Scientist: How does a nanobody grip a site where acidic side chains and a histidine lie beside a nonpolar patch of leucine and proline? The target is a DUF386 domain-containing protein from Vibrio.

Its sequence is: MIFGHISQPDKCVIPASILTALEFLTSRDLDNLETGRHDINGDLMFVNVMSFDTAHEDEKLAEVHKEYIDLQVLIHGEEKIQFALKSQQHIAETEYNANDDFYLVSSMDSPSSLALTPGCFAVFFPEQPHKPGCCLQLPQHIKKAVVKIHKTLLS

The starting nanobody is: DVQLVESGGGLVQAGGSLRLSCAASGFTFSKYVMYWGRQAPGKGREWVSGISPNGDKTYYADSVKGRFTISRDNAKNTLYLQMNNLKPEDTALYYCARRDVRSPSFQYWGQGTQVTVSS

Structure prediction before any mutation:
Amino acid sequence: MIFGHISQPDKCVIPASILTALEFLTSRDLDNLETGRHDINGDLMFVNVMSFDTAHEDEKLAEVHKEYIDLQVLIHGEEKIQFALKSQQHIAETEYNANDDFYLVSSMDSPSSLALTPGCFAVFFPEQPHKPGCCLQLPQHIKKAVVKIHKTLLS
Amino acid sequence: DVQLVESGGGLVQAGGSLRLSCAASGFTFSKYVMYWGRQAPGKGREWVSGISPNGDKTYYADSVKGRFTISRDNAKNTLYLQMNNLKPEDTALYYCARRDVRSPSFQYWGQGTQVTVSS
């Protein structure tokens, strides 16, 4: 897990493929970036731009990816993301969805929380459970970009 | 069918108190986060308060903190909002809600109960 801000990324600890994704986002007007999929390098690297209302953590399940790294960037609003270390104690609630590269888990052991404001980003690697889209207090409308980076792009 | 029926609104002078109730049916009430929202005339809806399924966590908009108290009685399938020290800006249609987190909009809310605070 990496946590930072798009205006001042710590380049000495961030892999080059993730820096490429950050540069794609910072070269654009994020406030006006259309919702939907935008390709950076075909299916190896693409961004999903989305808007929705946050929910309380008790209404959500955590997600796990097998093939892709998530670079999550908040554009508007406030978001809490819960996460945990990978663990064999995390029981899958759903079958693996190969098309979207995820499965859901019922709980996370000893979770931690990140509070994101606009421009904050978080990176989750394969097998790291995370519960994005949580509200800090009450639900609110947010806009975010989630860059999917295929794990083979890590050198 | 999911039904949410609010009651307890009315006309009250500034500084007064009201207690709102929301009777829930058509779903397992104790499994859901429940909310109070409000809509003032000519304004959009805003969230006022929320409460966890077992009632151990409560959430408030900054504008109502210290004045409003949310609670629930899972045995009676009822949600409550105690409103103290009411102000004219609290004048609104108050509604309770349950969310469907798979949708960006709320799918389940009641008809609301009017609260009017006179100065």

Colleague: The structures and every verdict on binding are computed, not measured. Numbering runs sequentially along each chain, without an antibody scheme.

At the start, binder Val33 and Tyr35 in CDR1 meet target His56 and Glu59. The binder's framework Trp47 and CDR2 Tyr59 cover the loop around target Leu138, while its CDR3 Arg99 hydrogen-bonds to the target backbone. Each mutant is built on the best binder so far, the baseline, and compared with it.

Scientist: Is the effect of Val33→Tyr on affinity positive, negative, or null?

Colleague: Positive, in the prediction. Valine rests against target His56 and Glu59. Tyrosine keeps both and reaches target Asp58 with a hydrogen bond, which apparently outweighs the loss of a salt bridge between binder Lys57 and target Glu57. This mutant becomes the baseline.

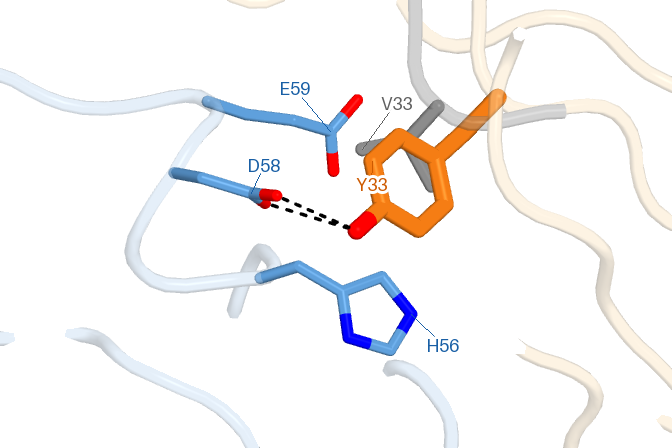
Val33→Tyr, with the old side chain in gray, the new one in orange, and target His56, Asp58 and Glu59 in blue. Only one of the repeated predictions is pictured each time, with dashes for its possible hydrogen bonds; the text follows the consensus of the predictions, so the two can differ.

Scientist: Does Tyr59→Ile leave affinity intact?

Colleague: No, predicted affinity drops. Tyrosine spans target His56, Gln137 and Leu138, whereas isoleucine misses His56. Although binder Trp47 gains a hydrogen bond to target Asp53, a broad, flat ring probably fits this patch better than a branched chain. Tyr59 stays.

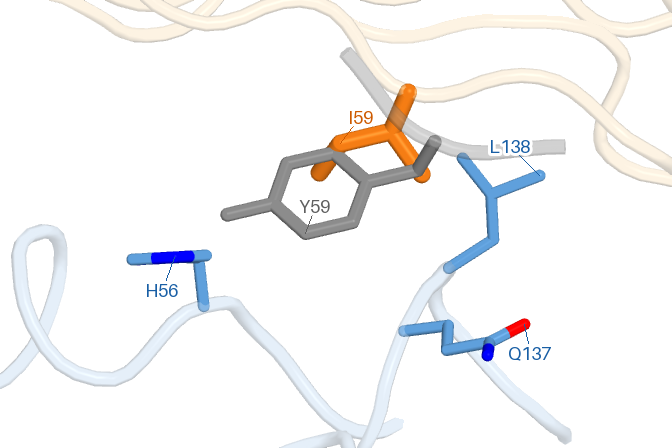
Tyr59→Ile beside target His56, Gln137 and Leu138.

Scientist: How does Tyr59→Val/Val101→Tyr look for binding?

Colleague: Poor; modelled binding deteriorates. Valine at 59 also loses target His56. In CDR3, Val101 only grazes target Glu59, while tyrosine lies against Glu59, Lys60 and Leu61. That added surface may not repay the missing ring at 59, though the effects cannot be separated. Neither substitution is kept.

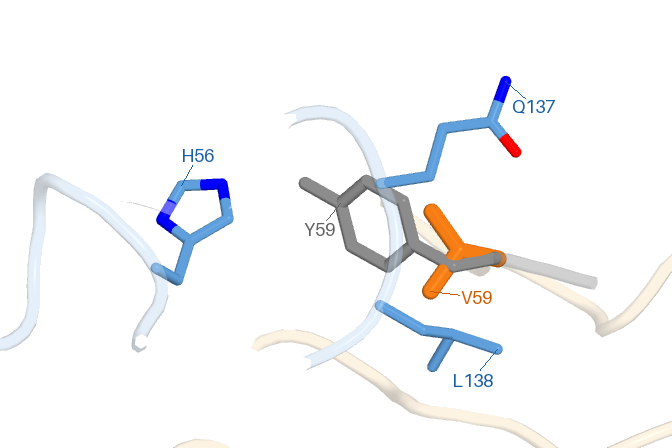
Tyr59→Val beside target His56, Gln137 and Leu138.

Scientist: Is the effect of Lys57→Glu/Pro104→Tyr positive, negative, or null?

Colleague: About null, as computed. In the baseline, binder Lys57 forms a salt bridge with target Asp58; glutamate gives that up and merely brushes His56. In CDR3, Pro104 leans on target Phe52, while tyrosine skims Asp53 and Lys60. These contacts do not explain why the losses cost so little. The baseline stands.

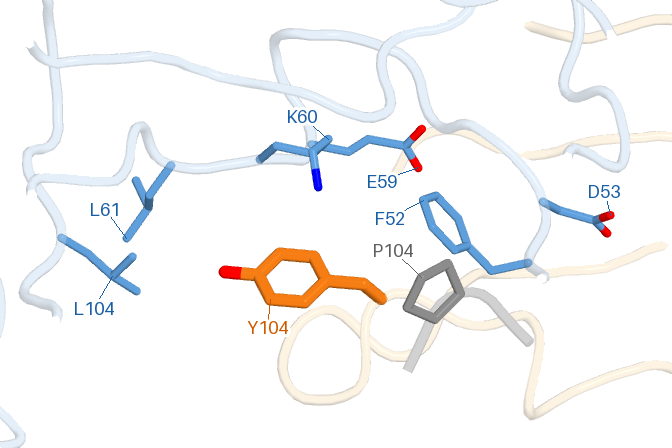
Pro104→Tyr with nearby target residues, including Phe52, Asp53 and Lys60.

Scientist: Does Pro53→Arg leave affinity intact?

Colleague: No, predicted affinity actually increases. This CDR2 proline has no lasting target contact, but arginine reaches the backbone of target Asp58 with a hydrogen bond. Its positive charge may also suit the acidic surroundings. Elsewhere, target Asp53 gains contact with binder Arg99 and a backbone hydrogen bond with binder Pro104. Arg53 joins Tyr33 in the baseline.

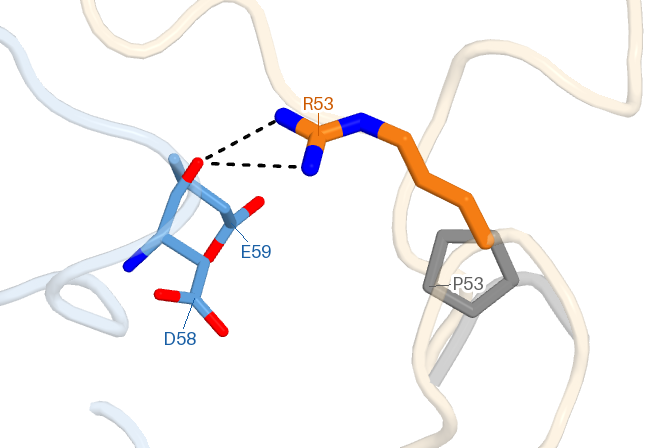
Pro53→Arg beside target Asp58 and Glu59.

Scientist: How does Phe106→Arg look for binding?

Colleague: Very poor; computed binding deteriorates sharply. Neither side chain at this CDR3 position touches the target steadily, yet the binder shifts. Its Tyr33 trades a hydrogen bond to target Asp58 for one to His56, and its Tyr35 loses that histidine. Phenylalanine might support the binder's own loop, but direct contacts do not settle the cause. Phe106 stays.

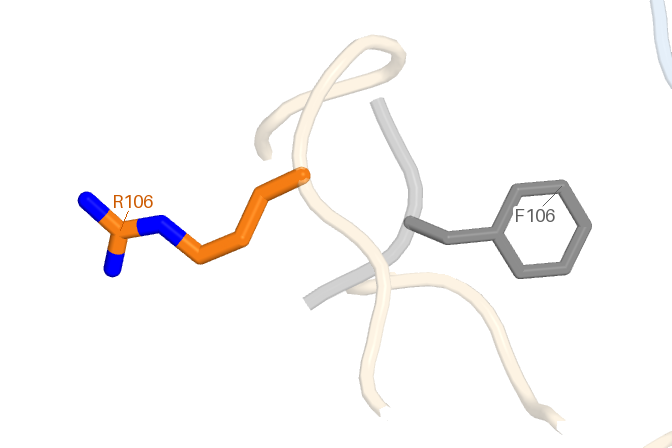
Phe106→Arg, with the old binder laid onto the new pose and no target residue close enough to draw.

Scientist: Is Tyr59→His/Val101→Ile positive, negative, or null for affinity?

Colleague: Negative, by prediction. Histidine retains tyrosine's target partners, His56, Gln137 and Leu138, and isoleucine adds target Lys60 to valine's contact with Glu59. However, binder Tyr35 loses its hydrogen bond to target His56 and its contact with Leu138. A smaller, more polar ring at 59 may fit less well, but either substitution could be responsible, and both are dropped.

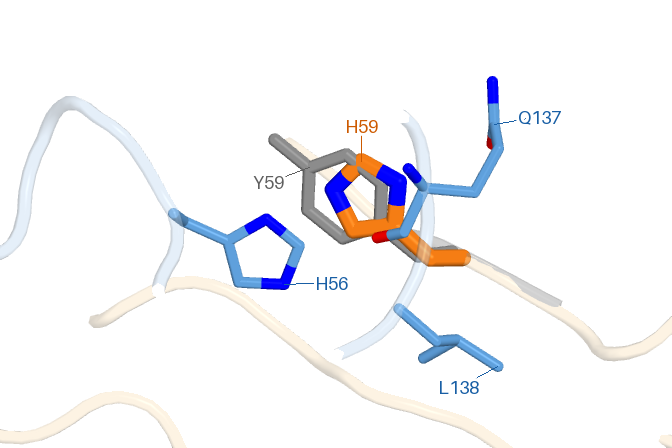
Tyr59→His beside target His56, Gln137 and Leu138.

Scientist: Does Tyr33→Phe leave affinity intact?

Colleague: No, expected affinity drops steeply. The ring still meets target His56, Asp58 and Glu59, but without a hydroxyl it cannot hydrogen-bond to Asp58. The binder repositions, and its Tyr35 loses hydrogen bonds to target His56 and Glu59. Binder Tyr59 picks up a bond to target Asp58, evidently no substitute. This suggests the Tyr33 hydroxyl anchors the arrangement, and it stays.

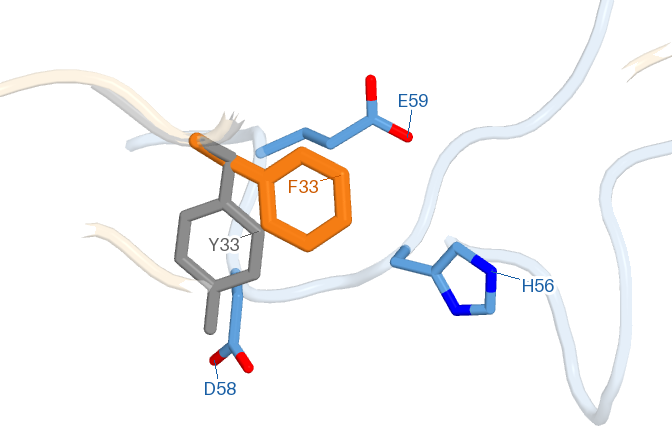
Tyr33→Phe beside target His56, Asp58 and Glu59, with the old binder laid onto the new pose.

Scientist: How does Arg99→Phe/Arg102→Asn look for binding?

Colleague: Promising: predicted binding improves. Arg99 hydrogen-bonds to the backbone of target Asp53 and Thr54; phenylalanine instead lies across those residues, Ala55 and Pro139. Binder Tyr35 gains contact with target Glu59, and binder Trp47 with target Asp53, though binder Pro104 loses its backbone bond.

A ring plausibly suits the nonpolar alanine and proline. Position 102, also in CDR3, has no stable target contact either way, but could act through charge or loop shape, so the credit belongs to the pair. Both enter the baseline.

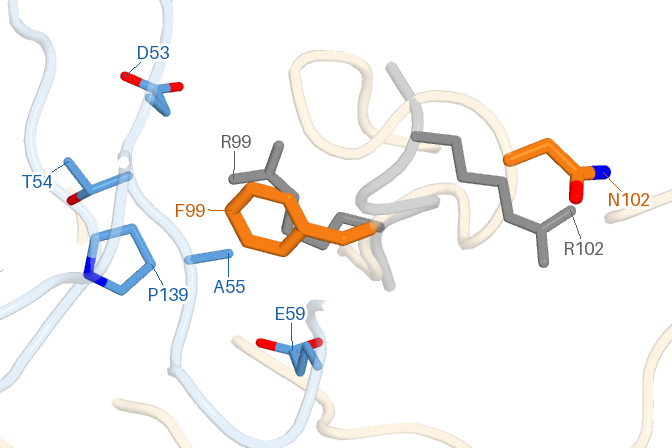
Arg99→Phe/Arg102→Asn with target Asp53, Thr54, Ala55, Glu59 and Pro139.

Scientist: Is the effect of Tyr59→Ser positive, negative, or null?

Colleague: Strongly negative in the prediction. The mutant cannot be placed reliably on the target, so its contacts are unknown. Serine is presumably too small to bridge target His56, Gln137 and Leu138 as tyrosine does. The baseline is unchanged.

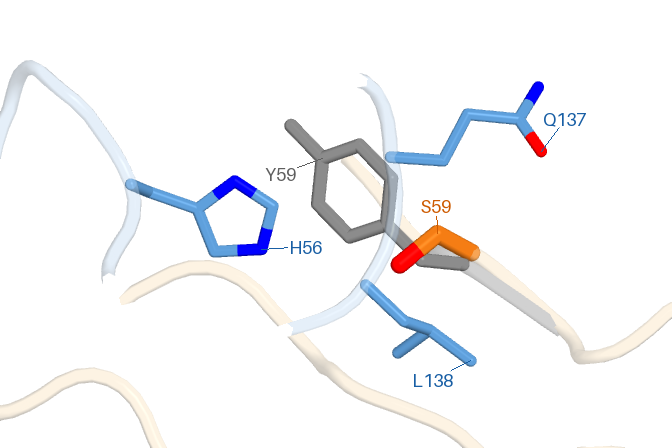
Tyr59→Ser laid onto the earlier design's pose, beside target His56, Gln137 and Leu138.

Scientist: Does Phe99→Met/Ser105→Asp leave affinity intact?

Colleague: No, modelled affinity falls a long way. Of phenylalanine's partners, methionine keeps only target Ala55, and CDR3 position 105 moves from target Phe52 to Met50. The binder settles differently: its Arg53 gains a salt bridge to target Glu59, but its Tyr33 loses target His56 and Asp58. The missing ring, an added negative charge near an acidic site, or both could be responsible. Neither substitution is kept.

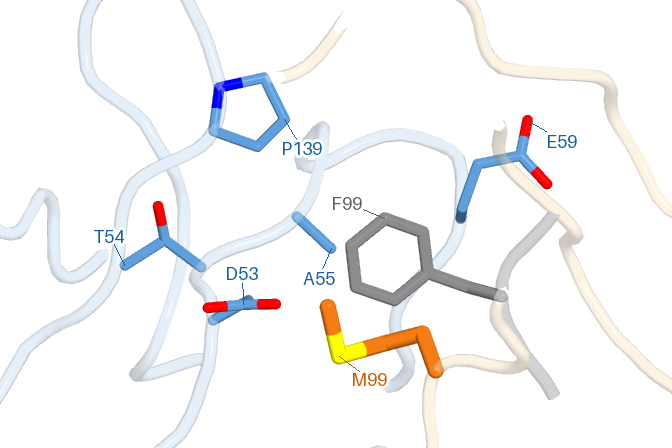
Phe99→Met with target Asp53, Thr54, Ala55, Glu59 and Pro139.

Scientist: How does Tyr33→Gly look for binding?

Colleague: Very poor; predicted binding is much weaker, and no dependable bound arrangement emerges. Glycine offers neither the ring that covers target His56 and Glu59 nor the hydroxyl that bonds to Asp58, which likely explains the loss. Tyr33 remains.

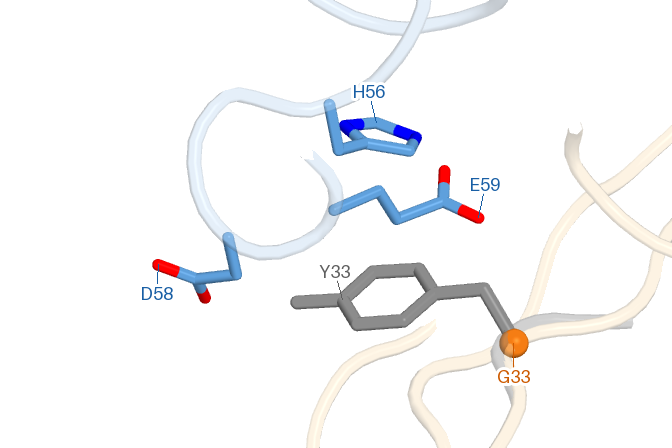
Tyr33→Gly laid onto the earlier design's pose, beside target His56, Asp58 and Glu59.

Scientist: Is Tyr59→Phe positive, negative, or null for affinity?

Colleague: Essentially null, as computed. Phenylalanine keeps target His56 and Leu138 while letting go of Gln137. The ring therefore seems to do the work here, and the hydroxyl looks dispensable, unlike at binder position 33. With no clear gain, the baseline retains tyrosine.

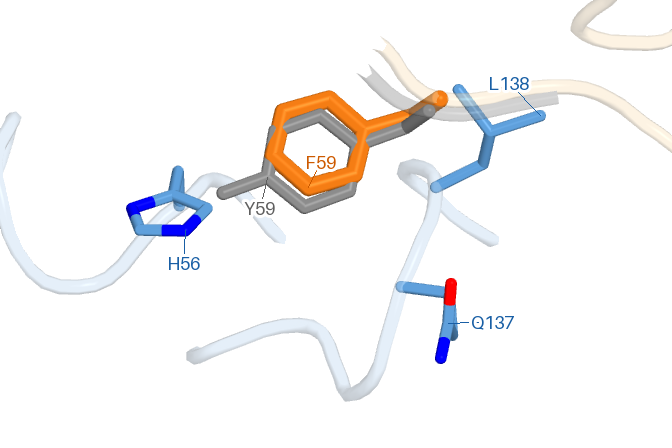
Tyr59→Phe beside target His56, Gln137 and Leu138.

Scientist: Does Gly50→Asp leave affinity intact?

Colleague: No, predicted affinity drops. This CDR2 glycine hardly reaches target Leu138. Aspartate presses against Leu138 and hydrogen-bonds to target His56, while binder Phe99 loses target Thr54. Stripping water from a carboxylate beside a leucine may cost more than the new bond returns. Gly50 stays.

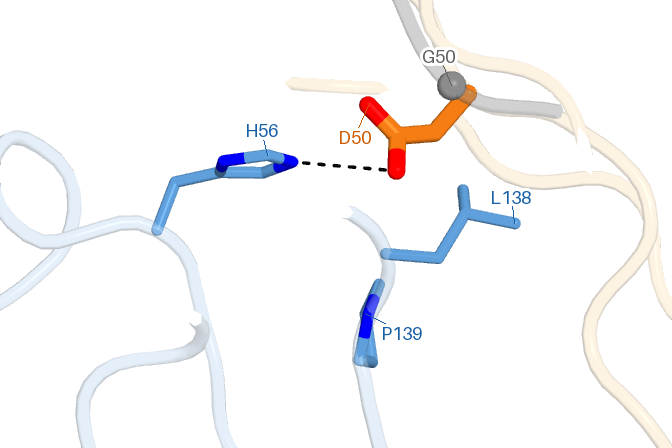
Gly50→Asp beside target His56, Leu138 and Pro139.

Scientist: How does Tyr33→Lys look for binding?

Colleague: Very poor; computed binding deteriorates greatly, and the binder's placement becomes uncertain. Lysine could in principle pair with target Asp58 or Glu59, but a flexible, charged chain apparently cannot replace a rigid ring that lies on target His56 and aims a hydroxyl at Asp58. The baseline holds.

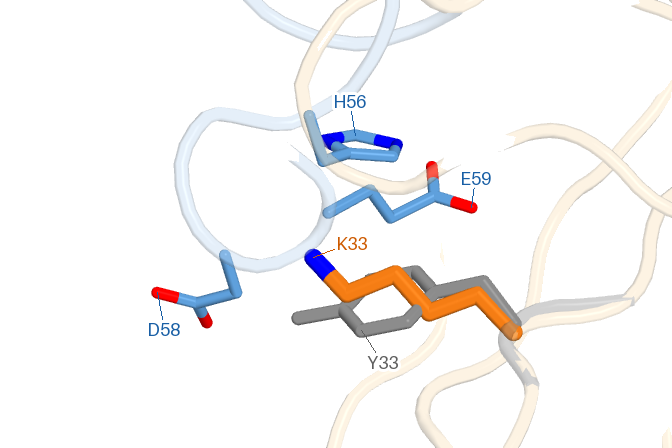
Tyr33→Lys laid onto the earlier design's pose, beside target His56, Asp58 and Glu59.

Scientist: Is the effect of Tyr33→Val positive, negative, or null?

Colleague: Strongly negative, by prediction, with no trustworthy pose. Valine lacks tyrosine's reach and its hydrogen bond to target Asp58, consistent with the other substitutions here. The contacts do not explain why valine allows a pose in the starting design but not in this one. Tyr33 is kept.

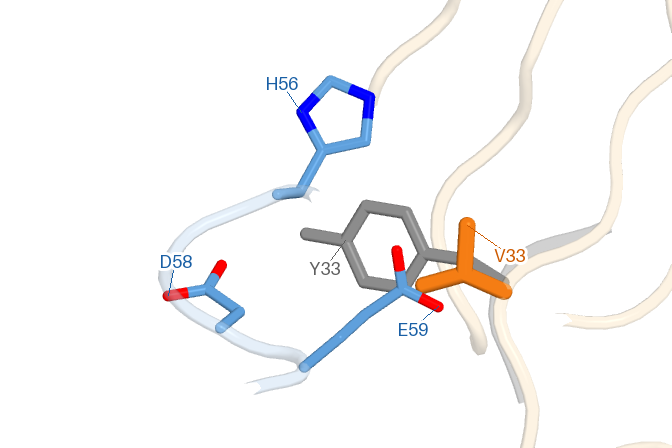
Tyr33→Val laid onto the earlier design's pose, beside target His56, Asp58 and Glu59.

Scientist: Which design ranks best overall?

Colleague: The one carrying Val33→Tyr/Pro53→Arg/Arg99→Phe/Arg102→Asn. Its predicted binding is far better than the start's, and its interface is modelled with confidence.

Its sequence is: DVQLVESGGGLVQAGGSLRLSCAASGFTFSKYYMYWGRQAPGKGREWVSGISRNGDKTYYADSVKGRFTISRDNAKNTLYLQMNNLKPEDTALYYCARFDVNSPSFQYWGQGTQVTVSS

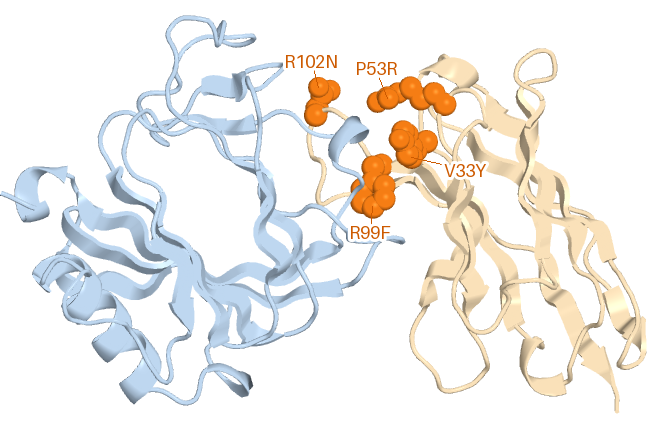
The whole final complex, with the target pale blue, the binder pale orange, and side chains that differ from the start as orange spheres.

Scientist: So what does this target want from a binder?

Colleague: The predictions favor aromatic side chains with well-placed hydrogen bonds. Binder position 33 calls for tyrosine, whose hydroxyl reaches target Asp58. Position 59 takes tyrosine or phenylalanine across target His56 and Leu138. Arginine is favored at 53, bonding to the target backbone, as is phenylalanine at 99 over target Ala55 and Pro139, at least alongside binder Asn102. Binder Tyr35 and Trp47 also line the interface, although no mutant tests them.

The predictions argue against losing the hydroxyl at binder position 33, small or branched side chains at 59, aspartate at 50, and Met99 combined with Asp105. They also favor keeping binder Phe106 over arginine, even though it makes no steady contact with the target.